Designing a minibinder against a phage head-tail connector protein

The target was the phage gp6-like head-tail connector protein from Bacillaceae.

Target sequence: MSNLSLMEFVKQYARIDESEDESYLTLLIDAAKVELQSSGVPEIEEGNSLYPLYQKAVAIQVLLDYDKYDKSMNIDALKRSLTTIILKLKAYGGDTS

Starting binder: SLEEIIEILQSKISGLLRRIRILRREAKENGNDKELKKEVKKLAEIVKGIIKKKKETIKELAAQ

Here is the predicted structure of the unmutated complex.
């Protein structure tokens, strides 16, 4: 799973239907990246050792914005997980030197 | 201020994404209504533009 493209990782993580338009998911992914930037997490590229953690942050943010998951009992757990990941990415991203 | 602009753009993105979610659900509930799906695509293009603007503004703030 860690070898998947960001789009494919998001689809698998959120269990997004095969019929879903990839252009909509691209929009949600782009919004998630910019939201993370607002939280102090710059975009991280595939070659970076932090990329798997960044992938997860993007996927969680997308899931929180995706209509399917609004009916889940896991919203609070997702928000807590996202907050923890953001803090880790900020700490490891070199802004703490 | 650039931070206020970023917050305004963030609010616009969030509101439009919520509206898109509602329209997508309505389109599905109405047999994938063509007009609702068309409106979704229109709003998606607007959001894409706002996301780009927010990204540029964040870069501008970081450069100061």
């Amino acid at each position: 799973m860690s070898n998947l493209s960001l789009m494919e990782f998001v689809k698998q993580y959120a269990r997004i239907d095969e019929s879903e338009d990839e252009s909509y998911l691209t929009l949600l992914i782009d919004a998630a990246k910019v939201e993370l930037q607002s939280s102090g997490v710059p975009e991280i590229e595939e070659g970076n050792s932090l990329y798997p953690l960044y992938q997860k942050a993007v996927a969680i943010q997308v899931l929180l914005d995706y209509d399917k998951y609004d009916k889940s009992m896991n919203i609070d757990a997702l928000k807590r997980s996202l907050t923890t990941i953001i803090l880790k990415l900020k700490a490891y991203g070199g802004d703490t030197s | 201020s650039l931070e206020e602009i970023i917050e305004i753009l963030q609010s616009k993105i969030s509101g439009l994404l919520r509206r898109i979610r509602i329209l997508r659900r309505e389109a599905k509930e109405n047999g994938n209504d063509k007009e609702l799906k068309k409106e979704v695509k229109k709003l998606a293009e607007i959001v894409k533009g706002i996301i780009k603007k927010k990204k540029e503004t964040i870069k501008e703030l970081a450069a100061q």

None of these binders was made or assayed, so every structure and binding effect described here is a prediction.

1. The binder swaps Ile13Val, Leu17Lys, Ile51Tyr and Lys54Glu were together predicted to be severely damaging. The variant had no reliable placement on the target. In the starting design, Leu17 of the first helix rested on target Leu27 and Leu28, while Lys54 of the second formed a salt bridge with target Glu35. Putting charge beside leucines and acid beside acid plausibly hurt, though no swap was isolated. The starting design remained the incumbent, the best so far.

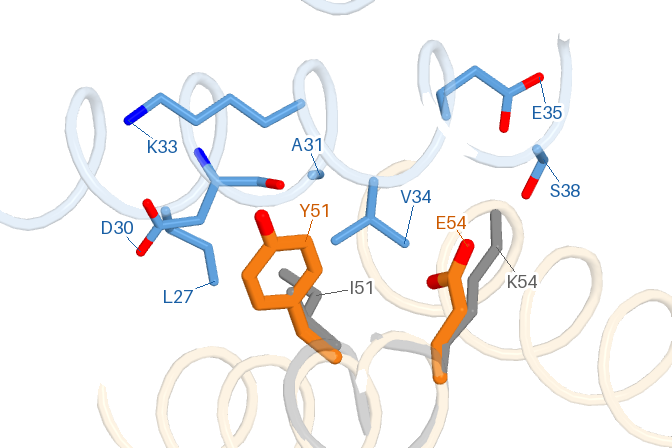
Ile51Tyr and Lys54Glu, laid onto the earlier pose near target Ala31, Val34 and Glu35, with old side chains gray, new ones orange and target residues blue. Only one of the repeated predictions is pictured each time, with dashes for its possible hydrogen bonds; the description keeps to bonds found in a majority of the models.

2. Leu17Gln, Ile20Phe, Lys54Arg and Lys55His were predicted to destabilize the complex greatly. Again, no trustworthy binding mode emerged. Glutamine brought a polar group to the target's leucine patch, and phenylalanine added bulk where binder Ile20 had met target Tyr24. Either might have spoiled the fit, as might the changes to the second helix.

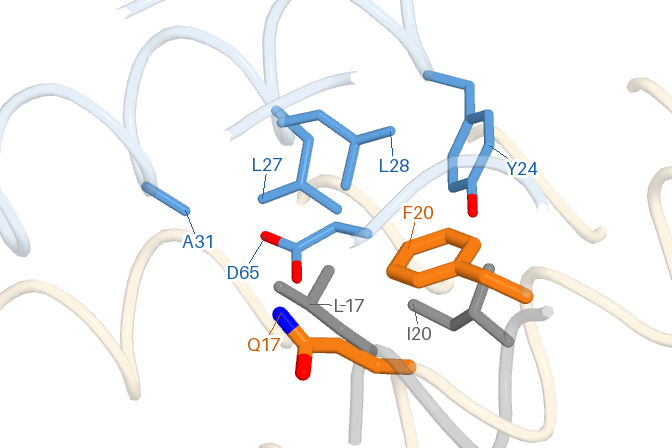
Leu17Gln and Ile20Phe with target Tyr24, Leu27 and Leu28.

3. Gln10Leu, in the first helix, was predicted to be damaging. Glutamine had only grazed target Glu35, whereas leucine lay against it. Binder Lys54 gained a hydrogen bond to the backbone of target Val34 but lost its salt bridge to Glu35, and binder Lys55 lost its own to target Glu43. A greasy neighbor probably suited the Glu35 carboxylate poorly.

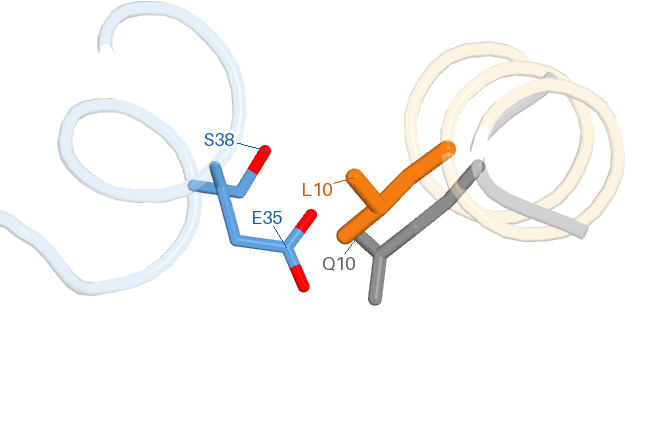
Gln10Leu with target Glu35 and Ser38.

4. Combining Leu17Arg, Arg21Lys, Arg24Lys and Val47Leu was predicted to be highly damaging. The variant could not be positioned with certainty. Binder Leu17 and Val47 had both touched target Leu27, so added charge and bulk there were suspects. The two replaced arginines had bridged to target Asp70 and Glu20, however, and blame could not be assigned.

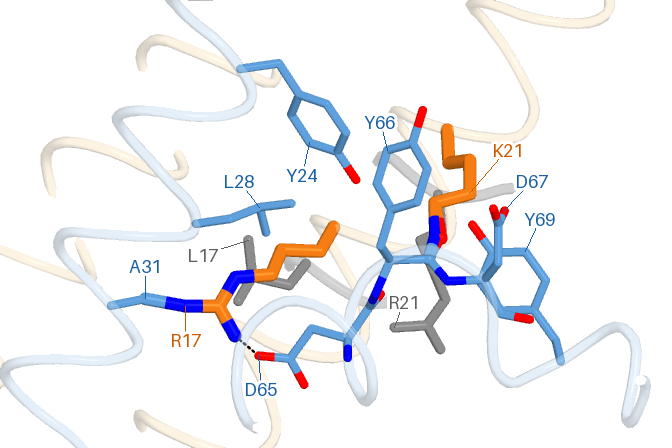
Leu17Arg and Arg21Lys with target Tyr24, Leu28, Asp65 and Asp67.

5. Val47Ala, in the second helix, was predicted to stabilize the complex. Alanine still touched target Leu27, and the gain came despite the loss of the salt bridge between binder Lys55 and target Glu43. The smaller side chain may have let the helix settle more comfortably against the leucine. This variant became the incumbent.

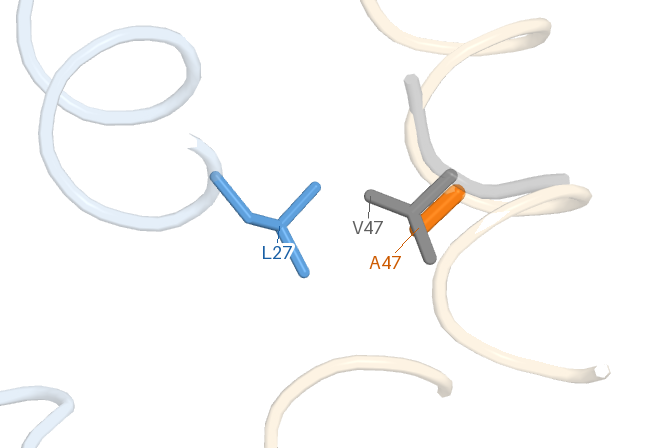
Val47Ala beside target Leu27.

6. Gln10Lys was predicted to be tolerated, with no clear change. Lysine turned a glancing contact with target Glu35 into a salt bridge. Meanwhile, binder Ile51 traded target Asp30 for Leu27, and binder Lys54 lost its hydrogen bond to target Ser38. Gains and losses may have canceled, and the incumbent stayed.

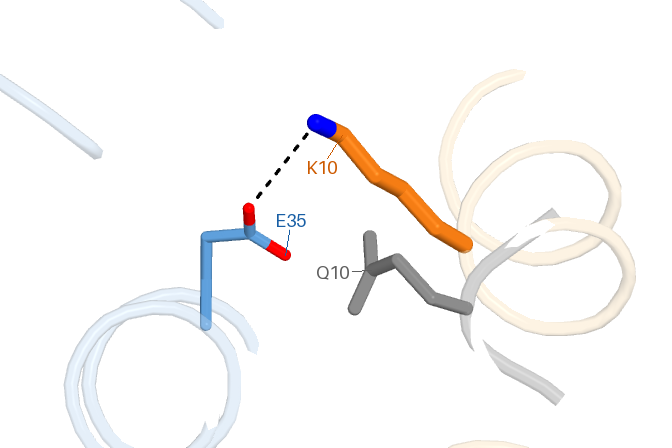
Gln10Lys beside target Glu35.

7. The pair Ile6Tyr and Ala47Met was predicted to destabilize the complex. Tyrosine hydrogen-bonded to target Ser38, which isoleucine had only brushed, and methionine kept the contact with target Leu27. Yet binder Leu17 moved from target Leu27 toward Asp65, and binder Arg24 exchanged target Glu20 for Asp21. Bulk at position 47 may have displaced the binder, although the tyrosine could also have done so.

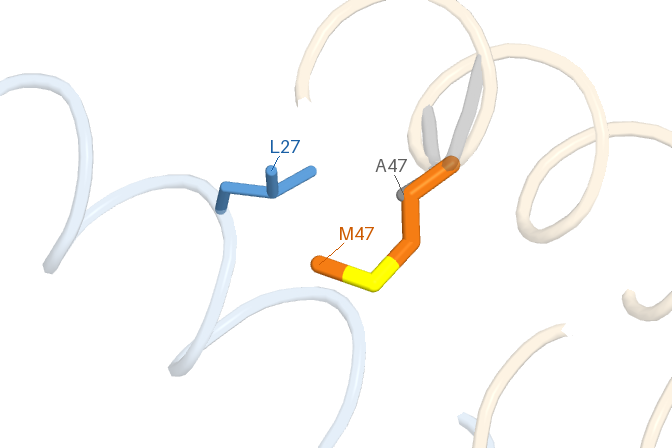
Ala47Met beside target Leu27.

8. On its own, Leu17Arg was predicted to be damaging. Arginine left target Leu27 and Leu28 for a salt bridge with target Asp65, while binder Lys54 and Ile58 lost hold of target Ser38. The new ion pair apparently could not repay the lost hydrophobic contact, even with fresh contacts elsewhere.

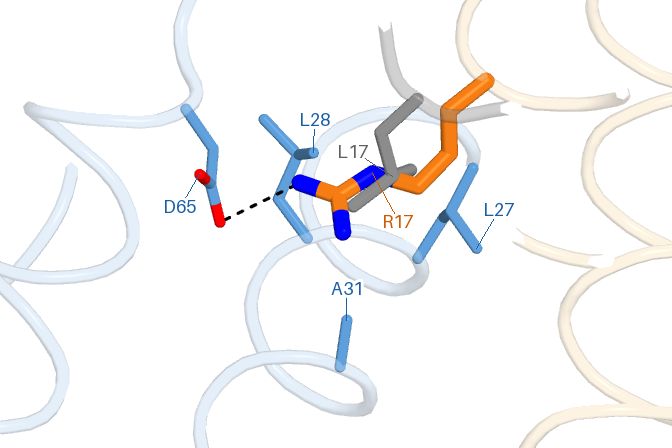
Leu17Arg with target Leu27, Leu28 and Asp65.

9. Ile13Arg with Lys54Leu was predicted to be tolerated, leaving the incumbent in place. Leucine preserved the contact with target Val34 but gave up lysine's bonds to target Glu35 and Ser38. Arg13, replacing an isoleucine that had skimmed target Ala31, reached Glu35 from the first helix. This suggested that either helix could supply that acid's positive partner.

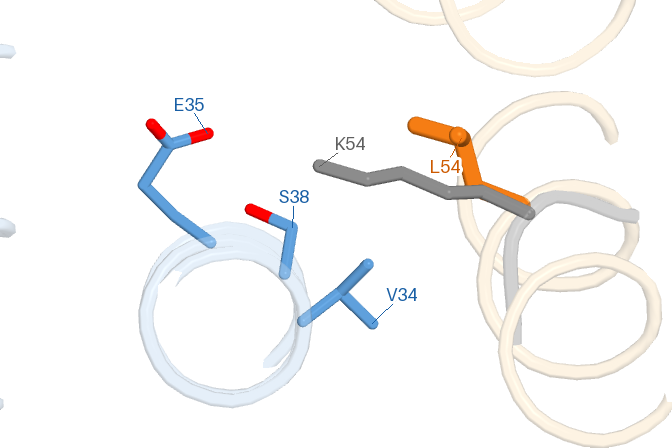
Lys54Leu with target Val34, Glu35 and Ser38.

10. Gly15Ile, Lys38Glu, Ala44Lys and Ile51Leu were jointly predicted to destabilize the complex. Binder positions 15 and 38 had no lasting target contact before or after, and Leu51 met target Asp30, Ala31 and Val34 just as isoleucine had. Lys44 reached far beyond alanine, bonding to target Asp21 and Ser23 and leaning on Tyr24 and Leu27. The contacts did not explain the setback.

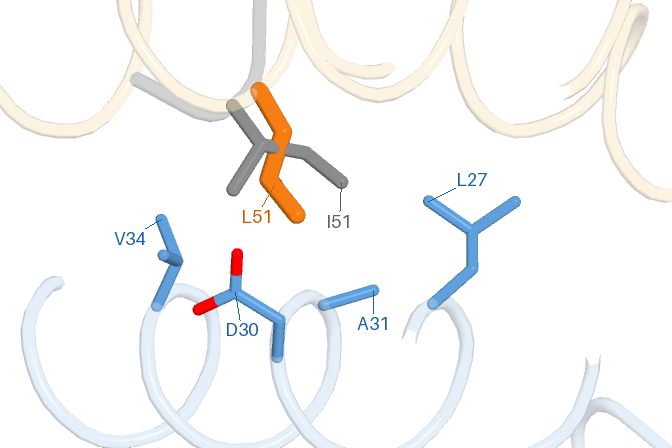
Ile51Leu with target Asp30, Ala31 and Val34.

11. Arg18His and Lys59Asp were predicted to be advantageous as a pair. Neither binder position had held a persistent target contact. His18 still had none, but Asp59, near the end of the second helix, hydrogen-bonded to target Gln37. That bond was a plausible contributor, although the swaps were not separated. Both passed into the new incumbent.

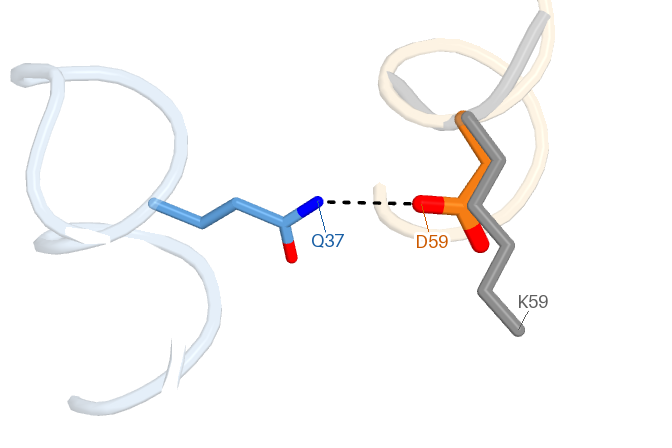
Lys59Asp beside target Gln37.

12. Leu17Ile plus Arg21Lys was predicted to be damaging. Lys21 lay against target Asp67 as arginine had, while Ile17 kept target Leu28 but lost Leu27, which binder Ile51 picked up. Binder Arg24 also switched from target Glu20 to Asp21. Isoleucine branches closer to the backbone than leucine, which may have shifted the fit in this setting.

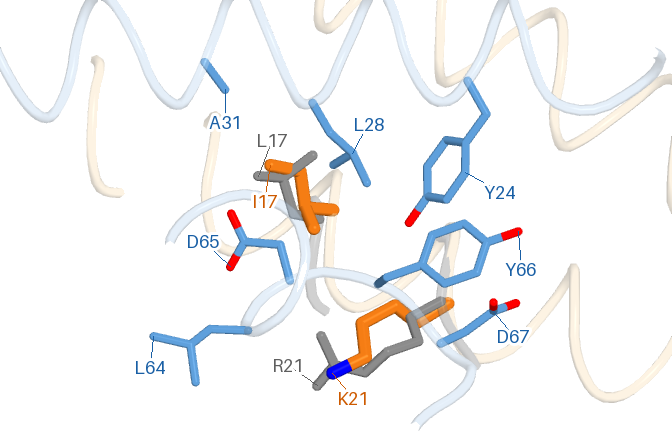
Arg21Lys and Leu17Ile with target Leu28, Asp65 and Asp67.

13. Together, Gly15Ile, Ala47Val, Thr57Val and Asp59Glu were predicted to destabilize the complex. Binder positions 15 and 57 stayed clear of the target, and Val47 still touched target Leu27. The longer Glu59 lost the hydrogen bond to target Gln37, and binder Arg24 and Lys28 lost salt bridges to target Asp67. The result fitted the earlier preference for alanine at 47, though the other swaps may have contributed.

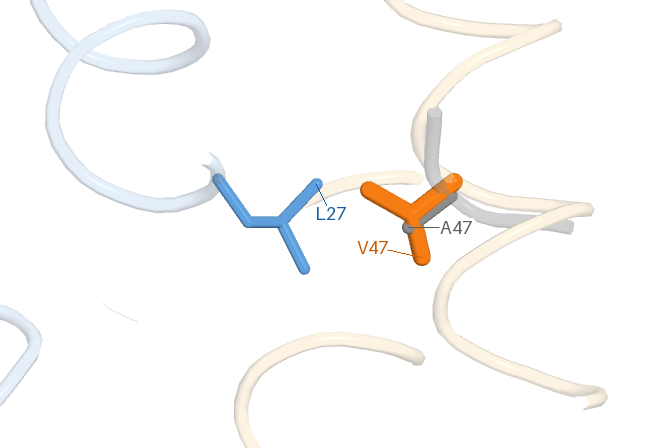
Ala47Val beside target Leu27.

14. The combination of Ile6Ser, Arg24Tyr, Lys54Gln and Ile58Thr was predicted to be damaging. Ser6, like isoleucine, scarcely met target Ser38. The binder's new tyrosine hydrogen-bonded to target Glu20, replacing salt bridges to Glu20 and Asp67. Gln54 retained only target Val34, and Thr58 hydrogen-bonded to target Gln37 but left Ser38. Removing positive charges that faced acids was a likely cost.

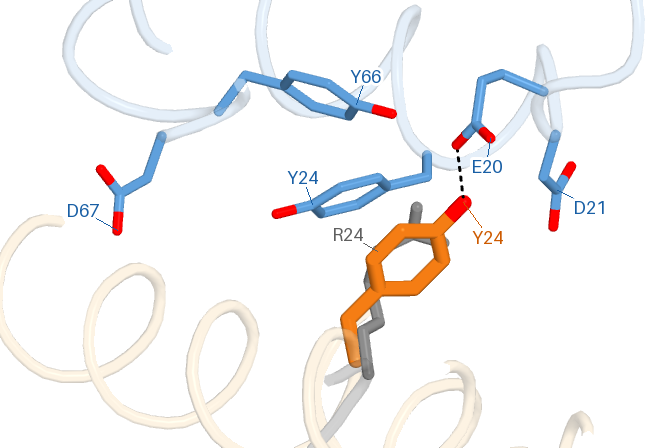
Binder Arg24Tyr with target Glu20, Tyr24 and Asp67.

15. Arg21Lys alone was predicted to be tolerated, and the incumbent was kept. Both long, basic side chains rested against target Asp67. The damage in variant 12 therefore seemed to come from Leu17Ile, or from the two swaps acting together.

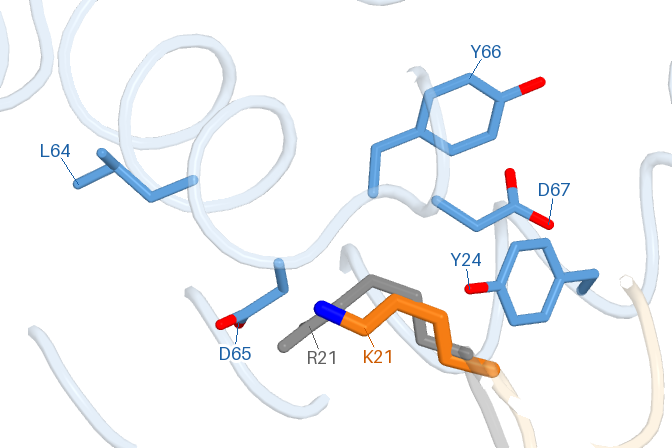
Arg21Lys with target Tyr66 and Asp67.

16. The charge reversal Arg24Glu was predicted to destabilize the complex sharply. Glutamate still leaned on target Tyr24, but arginine's salt bridges to target Glu20 and Asp67 vanished, leaving a negative charge close to target Glu20 and Asp21. Binder Lys28 lost Asp67 too. Repulsion from these acidic loop residues was the likely cause.

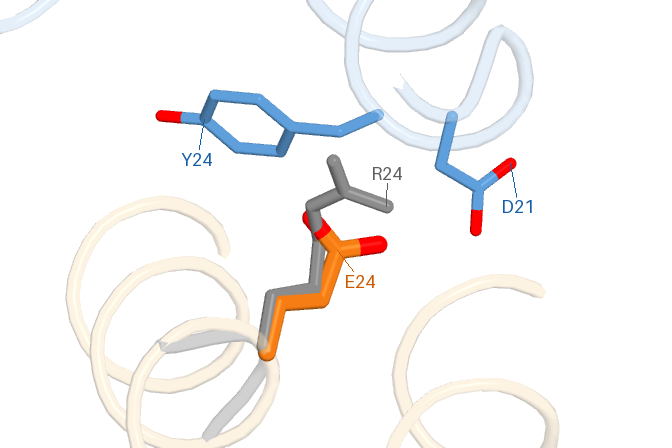
Arg24Glu near target Asp21 and Tyr24, with the old binder laid onto the new pose.

17. Ile13Val, Ala44Met, Ala47Glu and Lys55Tyr were predicted to be very damaging in combination. Val13 only skimmed target Ala31, while Met44 spread over target Ser23, Tyr24 and Leu27, and Tyr55 added target Gln37 to the existing Val34 contact. Glu47, however, set a carboxylate against target Leu27, binder Leu17 lost that leucine, and the salt bridges to target Asp67 disappeared. Charge and bulk at 47 were a plausible, unproven cause.

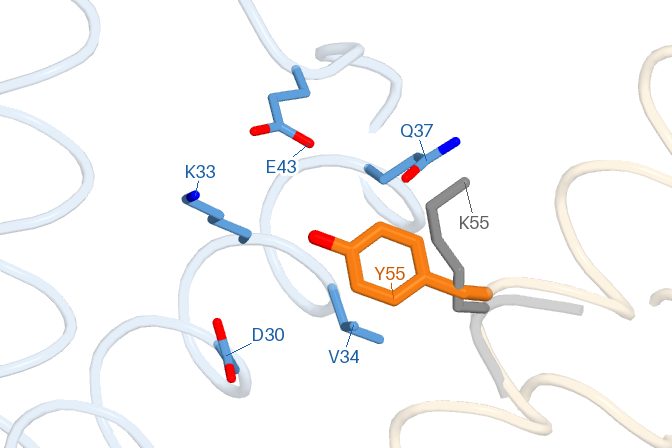
Lys55Tyr with target Val34 and Gln37.

18. Gln10Lys, Leu17Ile, Arg24Lys and Ala44Asn were together predicted to be advantageous. Lys10 replaced a hydrogen bond to target Glu35 with a salt bridge. Ile17 met target Leu28 and Asp65 instead of both leucines, while Asn44 and binder Ile51 closed in on target Leu27. Lys24 kept target Glu20 and Tyr24 but released Asp67. Gln10Lys had been neutral alone and Leu17Ile had appeared in a damaging pair, so the gain may have depended on context. All four swaps entered the new incumbent.

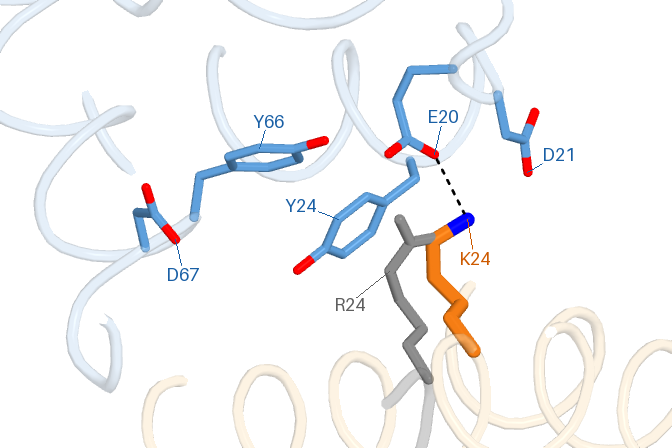
Arg24Lys with target Glu20, Tyr24 and Asp67.

19. Ile17Glu, Lys48Gln, Lys54Arg and Ile58Gly were predicted to destabilize the complex severely. No dependable arrangement on the target was found. Glutamate replaced an isoleucine that had touched target Leu28 and Asp65, risking both a buried charge and repulsion. Glycine removed the side chain that had met target Gln37 and Ser38, and it tends to weaken helices. The individual costs remained unknown.

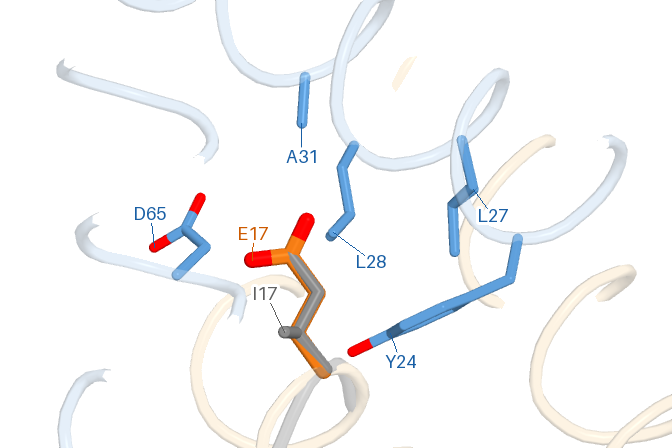
Ile17Glu, laid onto the earlier pose near target Leu27, Leu28 and Asp65.

The best design overall was variant 18, predicted to form a far more favorable complex than the start, with a confidently modelled interface. It carried Gln10Lys, Leu17Ile, Arg18His, Arg24Lys, Ala44Asn, Val47Ala and Lys59Asp. In its model, binder His18 also touched target Tyr69, and binder Arg21 hydrogen-bonded to the backbone of target Tyr66.

Final binder: SLEEIIEILKSKISGLIHRIRILKREAKENGNDKELKKEVKKLNEIAKGIIKKKKETIDELAAQ

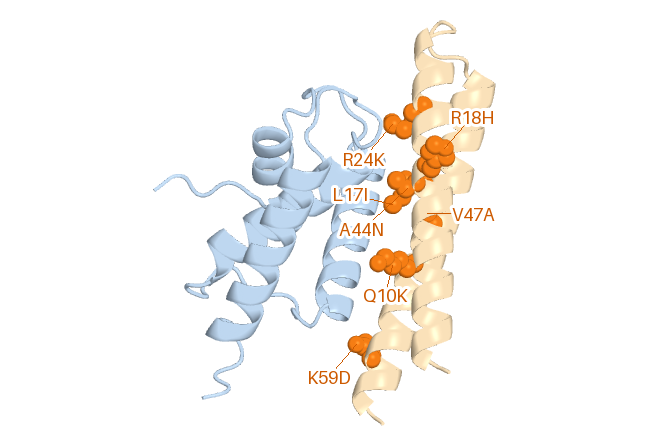
The final complex, with the target pale blue, the binder pale orange and side chains that differ from the start as orange spheres.

For this target, the predictions favored a hydrophobic center bordered by complementary charges. The center used leucine or, in the right context, isoleucine at binder position 17 against target Leu28, and a small alanine at 47 against target Leu27. Binder isoleucines completed it, with Ile20 against target Tyr24, Ile51 across Leu27, Asp30, Ala31 and Val34, and Ile58 against Gln37 and Ser38.

Around it, the predictions favored arginine or lysine at binder position 24 facing target Glu20, and accepted either at 21. Target Glu35 suited a positive partner, supplied in the best design by binder Lys10 and Lys54. Aspartate at binder position 59 offered a hydrogen bond to target Gln37, though its benefit was not isolated.

The predictions argued against a negative charge at binder position 24, charged or polar side chains at 17, anything larger than alanine at 47, and leucine at 10. Long side chains at 44 appeared only in poorer variants, a reminder that extra contacts did not by themselves improve predicted binding.